Student: The target is the TraK protein of Candidatus Regiella insecticola, possibly just one domain of it: MPESYAQADLTQSHASAPTGLTMTAEQAWVGDALRVIRYQVRNPNAYSVRVTEPDFWQPGIRAVMFTQPVKHLLPGATLSLYITTGRE

The starting binder is a nanobody: QVQLQESGGGLVQAGGSLRLSCAASGNTSSIDEMGWYRQAPGKEREFVAGIVEDDTSYADSVKGRFTISRDNAKNTVYLQMNSLKPEDTAVYYCAAVPSSRRKLYWGQGTQVTVSS

Backbone model:
């Protein structure tokens, strides 16, 4: 059995922002019951996008947590966030 | 019909500090989003810091070294740049997003050069 954690492939990480933001996985943690992935989100548009943690929710996600209390992504702005899912 | 005027650029030694200013004039009543961007030679313009109301955000590469602030009475934003590195060398642009528009207004840019 390989180790219980691995650098995550992004296949589970198609948690898309509703307005075409880009997401890149940075690091993953895997425990007995949970998987946590840190993403960098970037606004690639030429206009500002408002964001909230619920915007990133999908069935199967248990938590979304921003690393800064940001509500607005200016063009080109980035934000790191954590998404927690179950192992199943 | 918003004009942005940047100032404060220049040459500074690595480890030094510099403060940029950006004053907005014209029809500023609809401006509540402002930010700083930079473009190094041969690179794309990148986000540095932004302020929307009281909400500030920073690129990871400058967090902890740069501070954005605003003087609400004067429609002016500042970028305090500390612990400067040669890789901070770029033209720094101020930008503003009016509430009724989707596109940013841009300043003309101010050169910041950090020598080692």
């Amino acid at each position: 059995m390989p180790e219980s954690y691995a650098q995550a492939d992004l296949t589970q990480s198609h948690a898309s922002a509703p307005t075409g933001l880009t997401m890149t996985a940075e690091q993953a943690w895997v425990g007995d019951a949970l998987r946590v992935i840190r993403y960098q989100v970037r606004n690639p548009n030429a206009y500002s996008v408002r964001v909230t943690e619920p915007d990133f929710w999908q069935p199967g996600i248990r938590a979304v947590m921003f690393t800064q209390p940001v509500k607005h992504l200016l063009p080109g702005a980035t934000l790191s966030l954590y998404i927690t899912t179950g192992r199943e | 019909q918003v004009q942005l005027q940047e100032s404060g650029g220049g040459l500074v030694q690595a480890g030094g500090s510099l403060r940029l200013s950006c004053a907005a004039s014209g029809n500023t009543s609809s401006i509540d989003e402002m930010g700083w961007y930079r473009q190094a030679p041969g690179k794309e313009r990148e986000f540095v810091a932004g302020i929307v109301e009281d909400d500030t955000s920073y690129a990871d590469s400058v967090k902890g070294r740069f501070t954005i602030s605003r003087d609400n009475a004067k429609n002016t934003v500042y970028l305090q740049m500390n612990s400067l590195k040669p890789e901070d060398t770029a033209v720094y642009y101020c930008a503003a997003v009016p509430s009724s528009r989707r596109k940013l207004y841009w300043g003309q840019g101010t050169q910041v050069t950090v020598s080692s």

Where do they meet?

Tutor: Mainly along two target loops, Ala46 to Ser48 and Thr67 to Pro75, and the strand from Gly76 to Ser80. Numbering is sequential along each chain, with no antibody scheme. The structures and outcomes all come from prediction, and no binding has been measured.

The binder's Tyr37, Phe47, Val97 and Leu104 gather around the target's Leu74 and Pro75. Its CDR2 loop lies along target residues Val70 to His72, and Glu33 in CDR1 hydrogen-bonds to the target's Ser48.

Student: The first round changes the binder's aspartate 55 to threonine and arginine 102 to tryptophan. Is that predicted to bind worse than the start?

Tutor: Yes, worse. In CDR2, position 55 stays against the target's Val70, but its hydrogen bond moves from the backbone of Lys71 to that of Pro69. In CDR3, the large Trp102 only grazes the target, as arginine does. Either replacement could be responsible, and the start remains the working design.

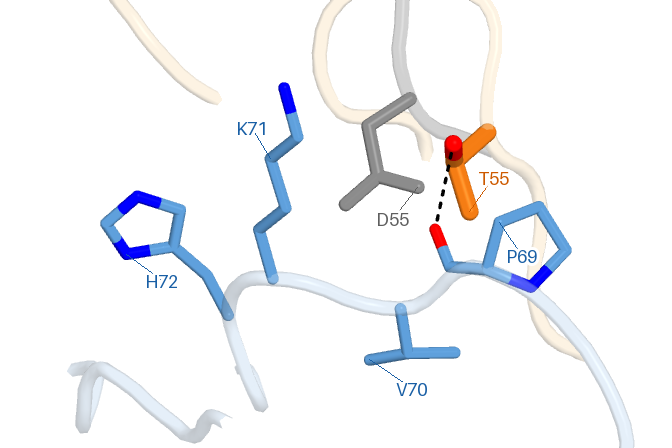
Aspartate 55 to threonine beside target Pro69 to His72, with the old side chain gray, the new one orange and the target blue. Dashes in these pictures mark polar contacts in a single prediction; the description keeps to bonds found in a majority of the models.

Student: Weaker or stronger with glycine 50 to arginine and tyrosine 58 to phenylalanine?

Tutor: Far weaker in the prediction, with no reliable placement on the target. These CDR2 positions originally just brush the target's Leu74 and Gln68, respectively. A long, charged arginine may not fit beside leucine, though the lost tyrosine hydroxyl could also matter.

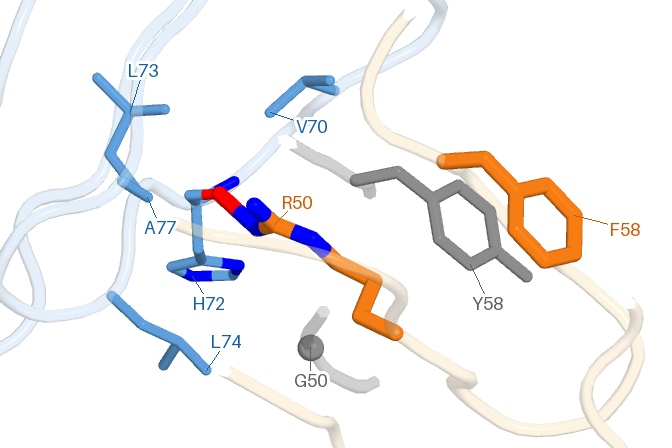
Glycine 50 to arginine and tyrosine 58 to phenylalanine, with target Val70, His72 and Leu74.

Student: With glycine 35 to aspartate, would the binder be expected to lose grip?

Tutor: Yes, badly, and no convincing complex emerges. Gly35 in CDR1 lightly touches the target's Leu74. Aspartate probably brings bulk and charge into a tight, greasy spot.

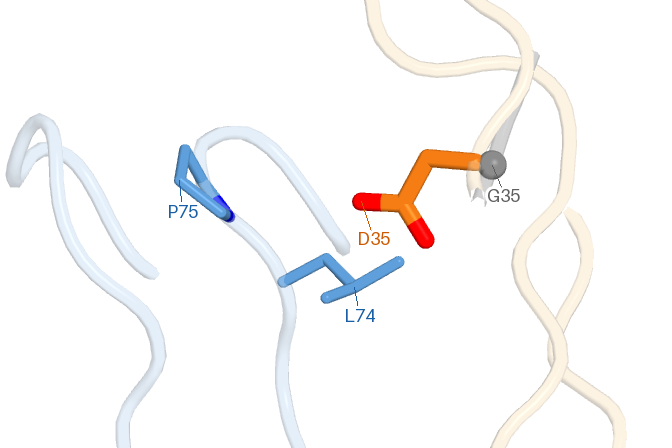
Glycine 35 to aspartate, laid onto the earlier pose, by target Leu74 and Pro75.

Student: Is glutamate 33 to methionine predicted to bind worse than the working design?

Tutor: Yes, far worse, and its position on the target becomes uncertain. Methionine lacks the carboxylate that bonds to the target's Ser48, which suggests this polar link matters.

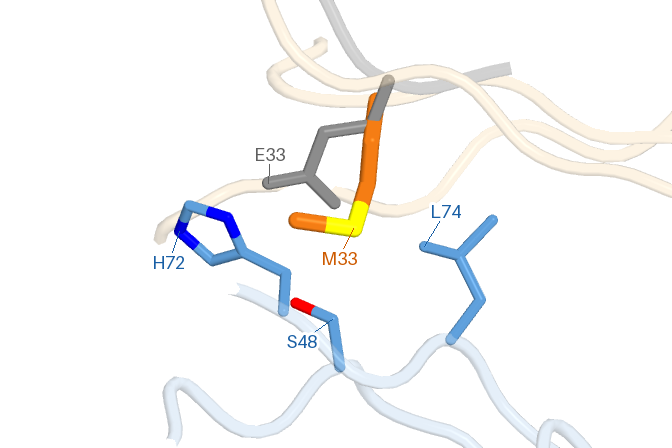
Glutamate 33 to methionine, with target Ser48, His72 and Leu74.

Student: Weaker or stronger with glycine 35 to tryptophan and valine 52 to histidine?

Tutor: Predicted binding is much weaker, without a dependable pose. Tryptophan may crowd the target's Leu74, while histidine replaces a compact CDR2 side chain resting against the target's His72. Their effects cannot be separated.

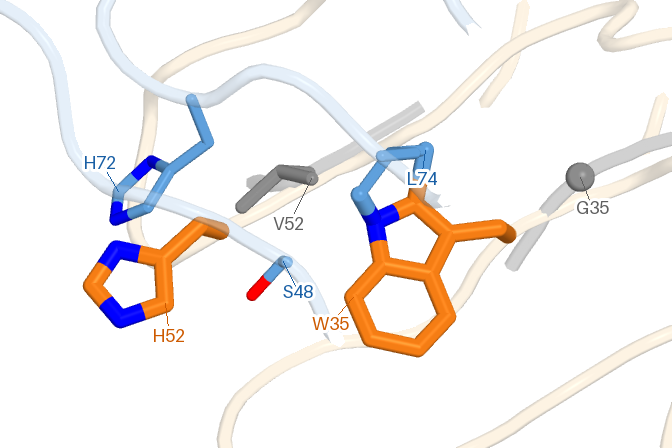
Glycine 35 to tryptophan and valine 52 to histidine, near target Ser48, His72 and Leu74.

Student: Would serine 57 to leucine loosen the modelled grip?

Tutor: No, it would tighten. Ser57 in CDR2 lies against the target's Val70; leucine keeps that contact and reaches Gln68 too. The larger nonpolar side chain plausibly covers this loop better, even though the binder's Asp55 loses its Val70 contact and its bond to the Lys71 backbone. Leu57 enters the working design.

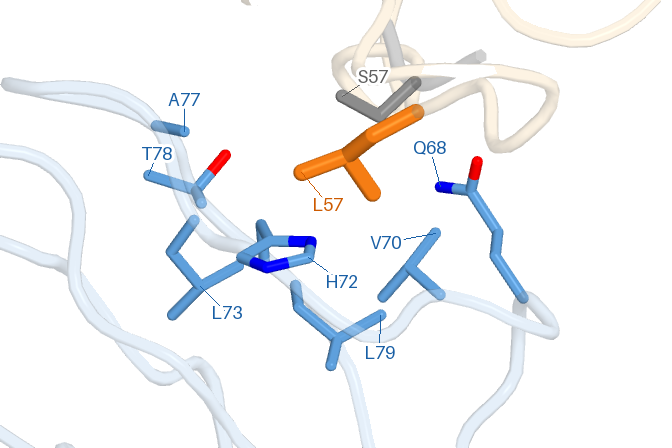
Serine 57 to leucine among target residues including Gln68, Val70 and Leu73.

Student: Is the variant with glycine 35 to serine and leucine 57 to valine a worse binder in the prediction?

Tutor: Yes, much worse. Ser35 grazes the target's Leu74 as glycine does. The shorter Val57 keeps the target's Val70 but trades Gln68 for Leu74. The binder's Asp55 gains backbone bonds to Lys71 and His72, so extra hydrogen bonds are no guarantee of improvement.

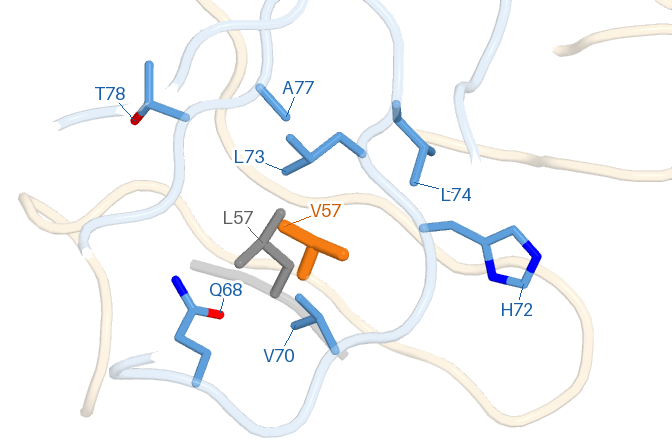
Leucine 57 to valine, with target Gln68, Val70 and Leu74.

Student: Weaker or stronger with glycine 35 to phenylalanine and leucine 57 to histidine?

Tutor: Far weaker, as computed, with no trustworthy arrangement of the chains. A ring may overfill the space by the target's Leu74, and polar histidine may suit its Val70 less than leucine does.

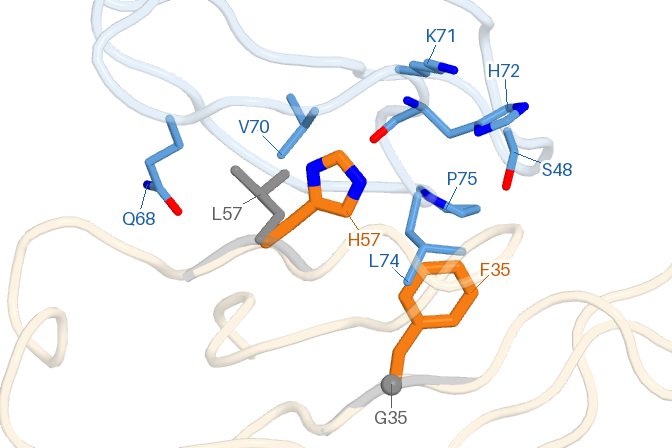
Leucine 57 to histidine and glycine 35 to phenylalanine, laid onto the earlier pose, near target Gln68, Val70 and Leu74.

Student: Would glutamate 33 to tyrosine with glycine 50 to methionine be expected to cost grip?

Tutor: Yes, a great deal, and the binder finds no clear seat. In the working design, Glu33 bonds to the target's Ser48 and leans on Leu74, which Gly50 also skims. Both replacements add bulk there, and one removes the carboxylate.

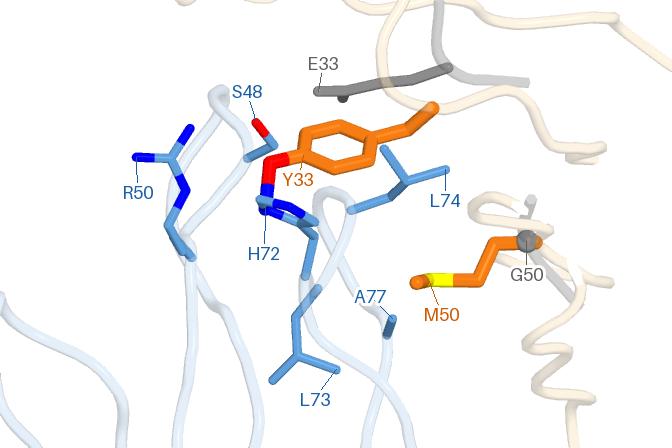
Glutamate 33 to tyrosine and glycine 50 to methionine, with target Ser48, His72 and Leu74.

Student: Is glutamate 33 to aspartate predicted to bind worse?

Tutor: No, about equally. The shorter acid gives up the target's Leu74 but keeps the Ser48 bond, so the carboxylate seems to matter more than the length. Elsewhere, the binder's Leu57 reaches Leu73 and its Arg101 bonds to Tyr47 on the target. The working design keeps Glu33.

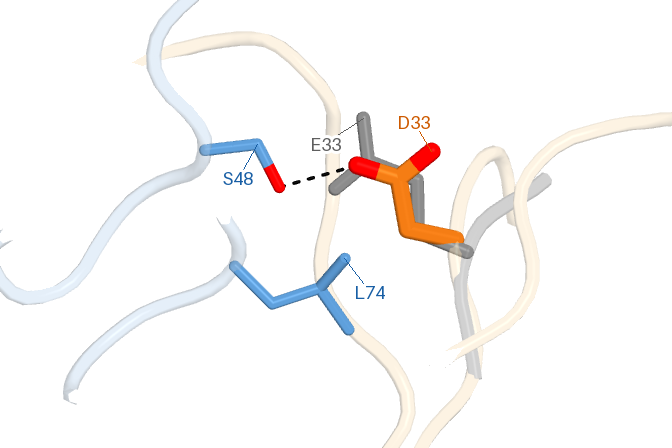
Glutamate 33 to aspartate, with target Ser48 and Leu74.

Student: Weaker or stronger with valine 52 to leucine and leucine 57 to methionine?

Tutor: Much weaker, by prediction. Val52 meets the target's His72 and Leu74, whereas leucine retains only His72. Met57 keeps the target's Val70 and gains Leu73 and Ala77, but leaves Gln68. All these binder side chains are nonpolar, so shape probably matters here.

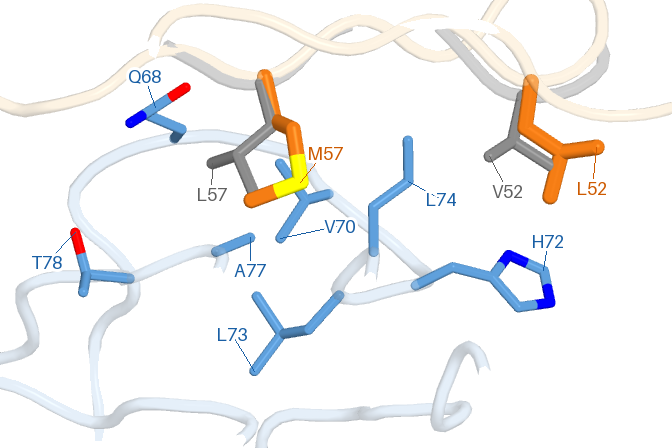
Leucine 57 to methionine and valine 52 to leucine, near target Gln68, Val70, His72 and Leu74.

Student: Would isoleucine 51 to tyrosine with threonine 56 to aspartate loosen the predicted grip?

Tutor: No, it would tighten. Before and after, these CDR2 residues hardly reach the target: 51 near Leu74, 56 near Gln68 and Val70. However, the binder's Asp55 regains Val70 and its Lys71 backbone bond, and Leu57 adds Leu73, while Glu33 leaves Leu74. The pair may help by settling the loop's shape. Both are carried forward.

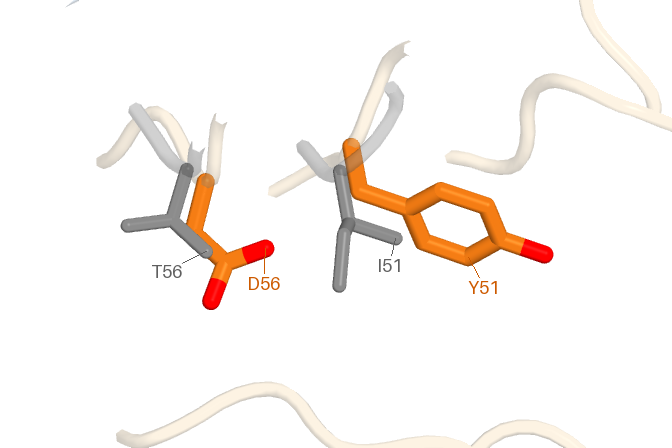
Threonine 56 to aspartate and isoleucine 51 to tyrosine, with no target residue close enough to draw.

Student: Do serine 29 to arginine and proline 98 to arginine make predicted binding worse?

Tutor: No, better. Neither position, in CDR1 and CDR3 respectively, makes lasting contact before or after. But the binder's Ser99 now lies against the target's Tyr47 and bonds to the Ser48 backbone, and its Phe47 gains Gly76. Removing proline might free CDR3 to settle there, though neither replacement is isolated. Both join the working design.

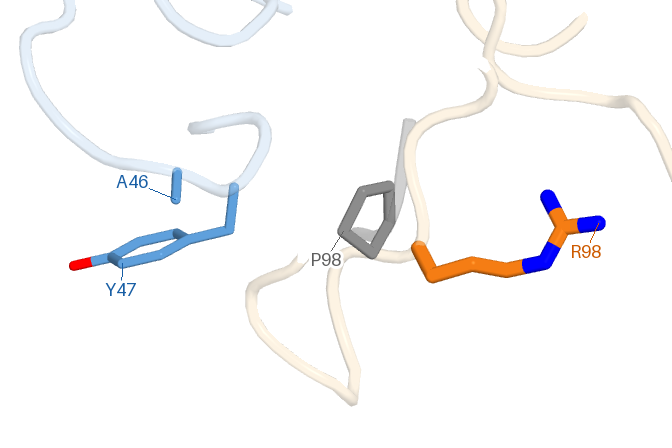
Proline 98 to arginine, with target Ala46 and Tyr47.

Student: Weaker or stronger with glycine 35 to asparagine?

Tutor: Weaker, in the model. Asn35 brushes the target's Pro75 as well as Leu74. Despite new contacts from CDR2, the binder's Val97 loses Pro75 and its Ser99 loses Tyr47. Even an uncharged side chain seems to disturb the fit here.

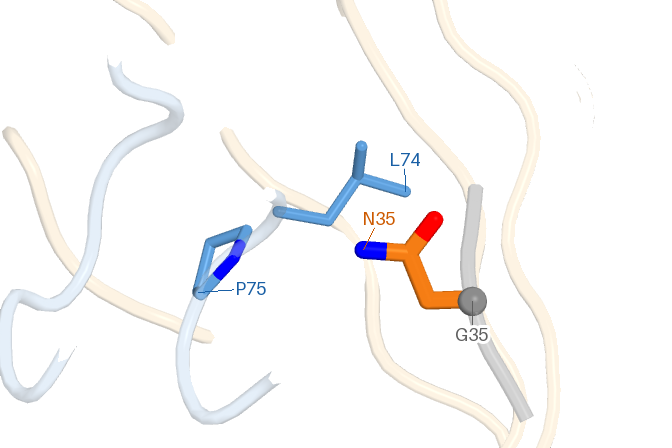
Glycine 35 to asparagine beside target Leu74 and Pro75.

Student: Would alanine 59 to threonine be expected to cost grip?

Tutor: No, it would stay about the same. Either CDR2 side chain merely skims the target's Thr78. The binder's Asp60 no longer sits close to the like-charged target Glu26, but with no evident benefit. Ala59 stays.

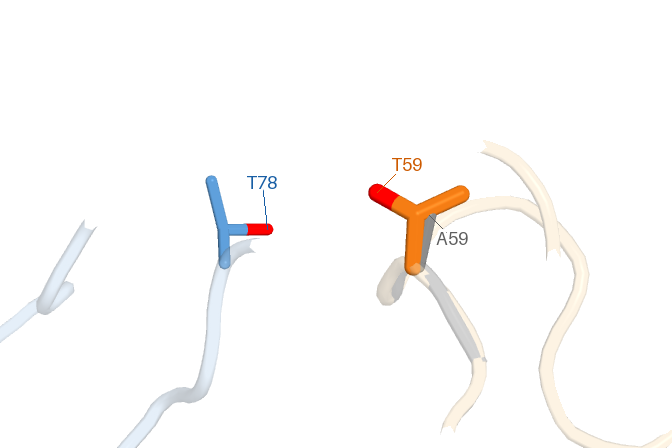
Alanine 59 to threonine beside target Thr78.

Student: Is the variant with aspartate 56 to threonine and leucine 104 to serine predicted to bind worse?

Tutor: No, it is about equivalent. Position 56 stays peripheral. Leu104 in CDR3 rests against the target's Ala46 and Pro75, while serine only grazes Ala46. The binder's Leu57 loses Leu73, but its Val97 gains Leu74, perhaps compensating. Neither replacement is kept.

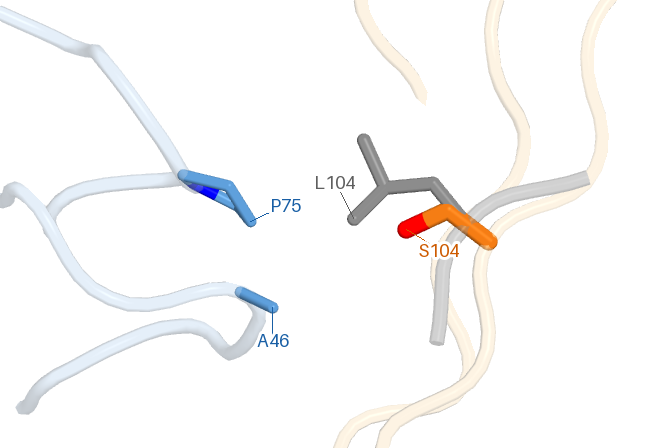
Leucine 104 to serine, with target Ala46 and Pro75.

Student: Weaker or stronger with glutamate 33 to aspartate and leucine 104 to glycine?

Tutor: Weaker, the prediction says. Asp33 still bonds to the target's Ser48, but Gly104 has no lasting contact. The binder's Ser99 lets go of Tyr47 and Ser48, and its Asp55 loses a bond to the His72 backbone. Since Asp33 alone is tolerated in an earlier design, I suspect flexible glycine unsettles CDR3, though this pair cannot prove it.

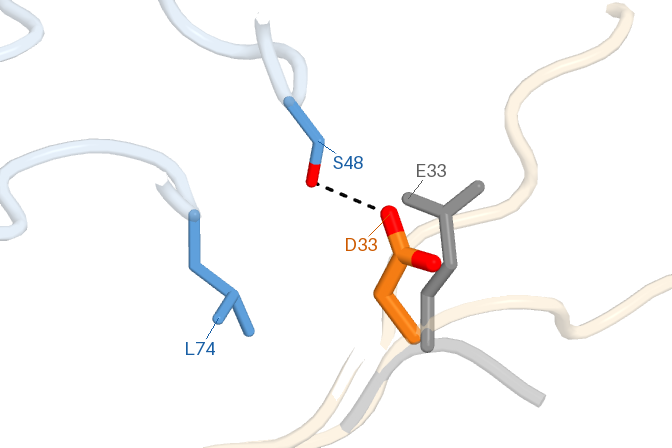
Glutamate 33 to aspartate near target Ser48 and Leu74.

Student: Which design is best overall?

Tutor: The one carrying Arg29, Tyr51, Asp56, Leu57 and Arg98. It is predicted to bind far better than the start, with a confidently modelled interface: QVQLQESGGGLVQAGGSLRLSCAASGNTRSIDEMGWYRQAPGKEREFVAGYVEDDDLYADSVKGRFTISRDNAKNTVYLQMNSLKPEDTAVYYCAAVRSSRRKLYWGQGTQVTVSS

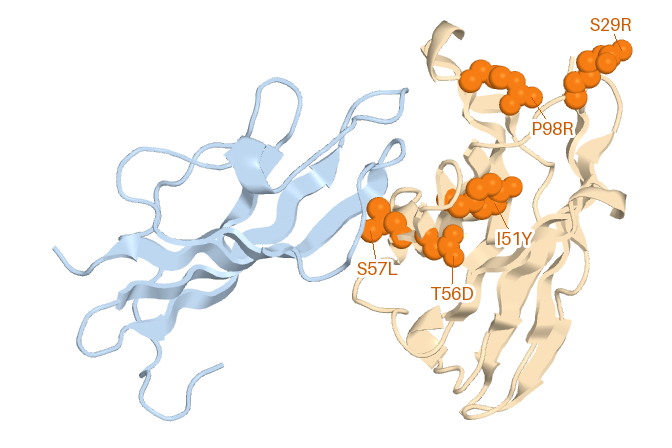
The final complex, with the target pale blue, the binder pale orange and the changed side chains as orange spheres.

Student: So what does this target want from a binder?

Tutor: The predictions favor nonpolar cover for its Leu74 and Pro75, supplied by the binder's Tyr37, Phe47, Val52, Val97 and Leu104, although serine at 104 is tolerated in one pairing. Along the target's Gln68 to Leu73, they favor leucine at binder position 57, with Asp55 bonding to the backbone. The target's Ser48 suits an acid at binder position 33, and its Tyr47 is met by the binder's Ser99 and Arg102.

They argue against removing that acid or replacing the binder's Gly35. Larger residues at binder positions 50 and 52, and glycine at 104, also fare poorly, though only seen in pairs. Finally, they favor exploring positions beside the contacts, where replacements may help neighboring residues fit the target.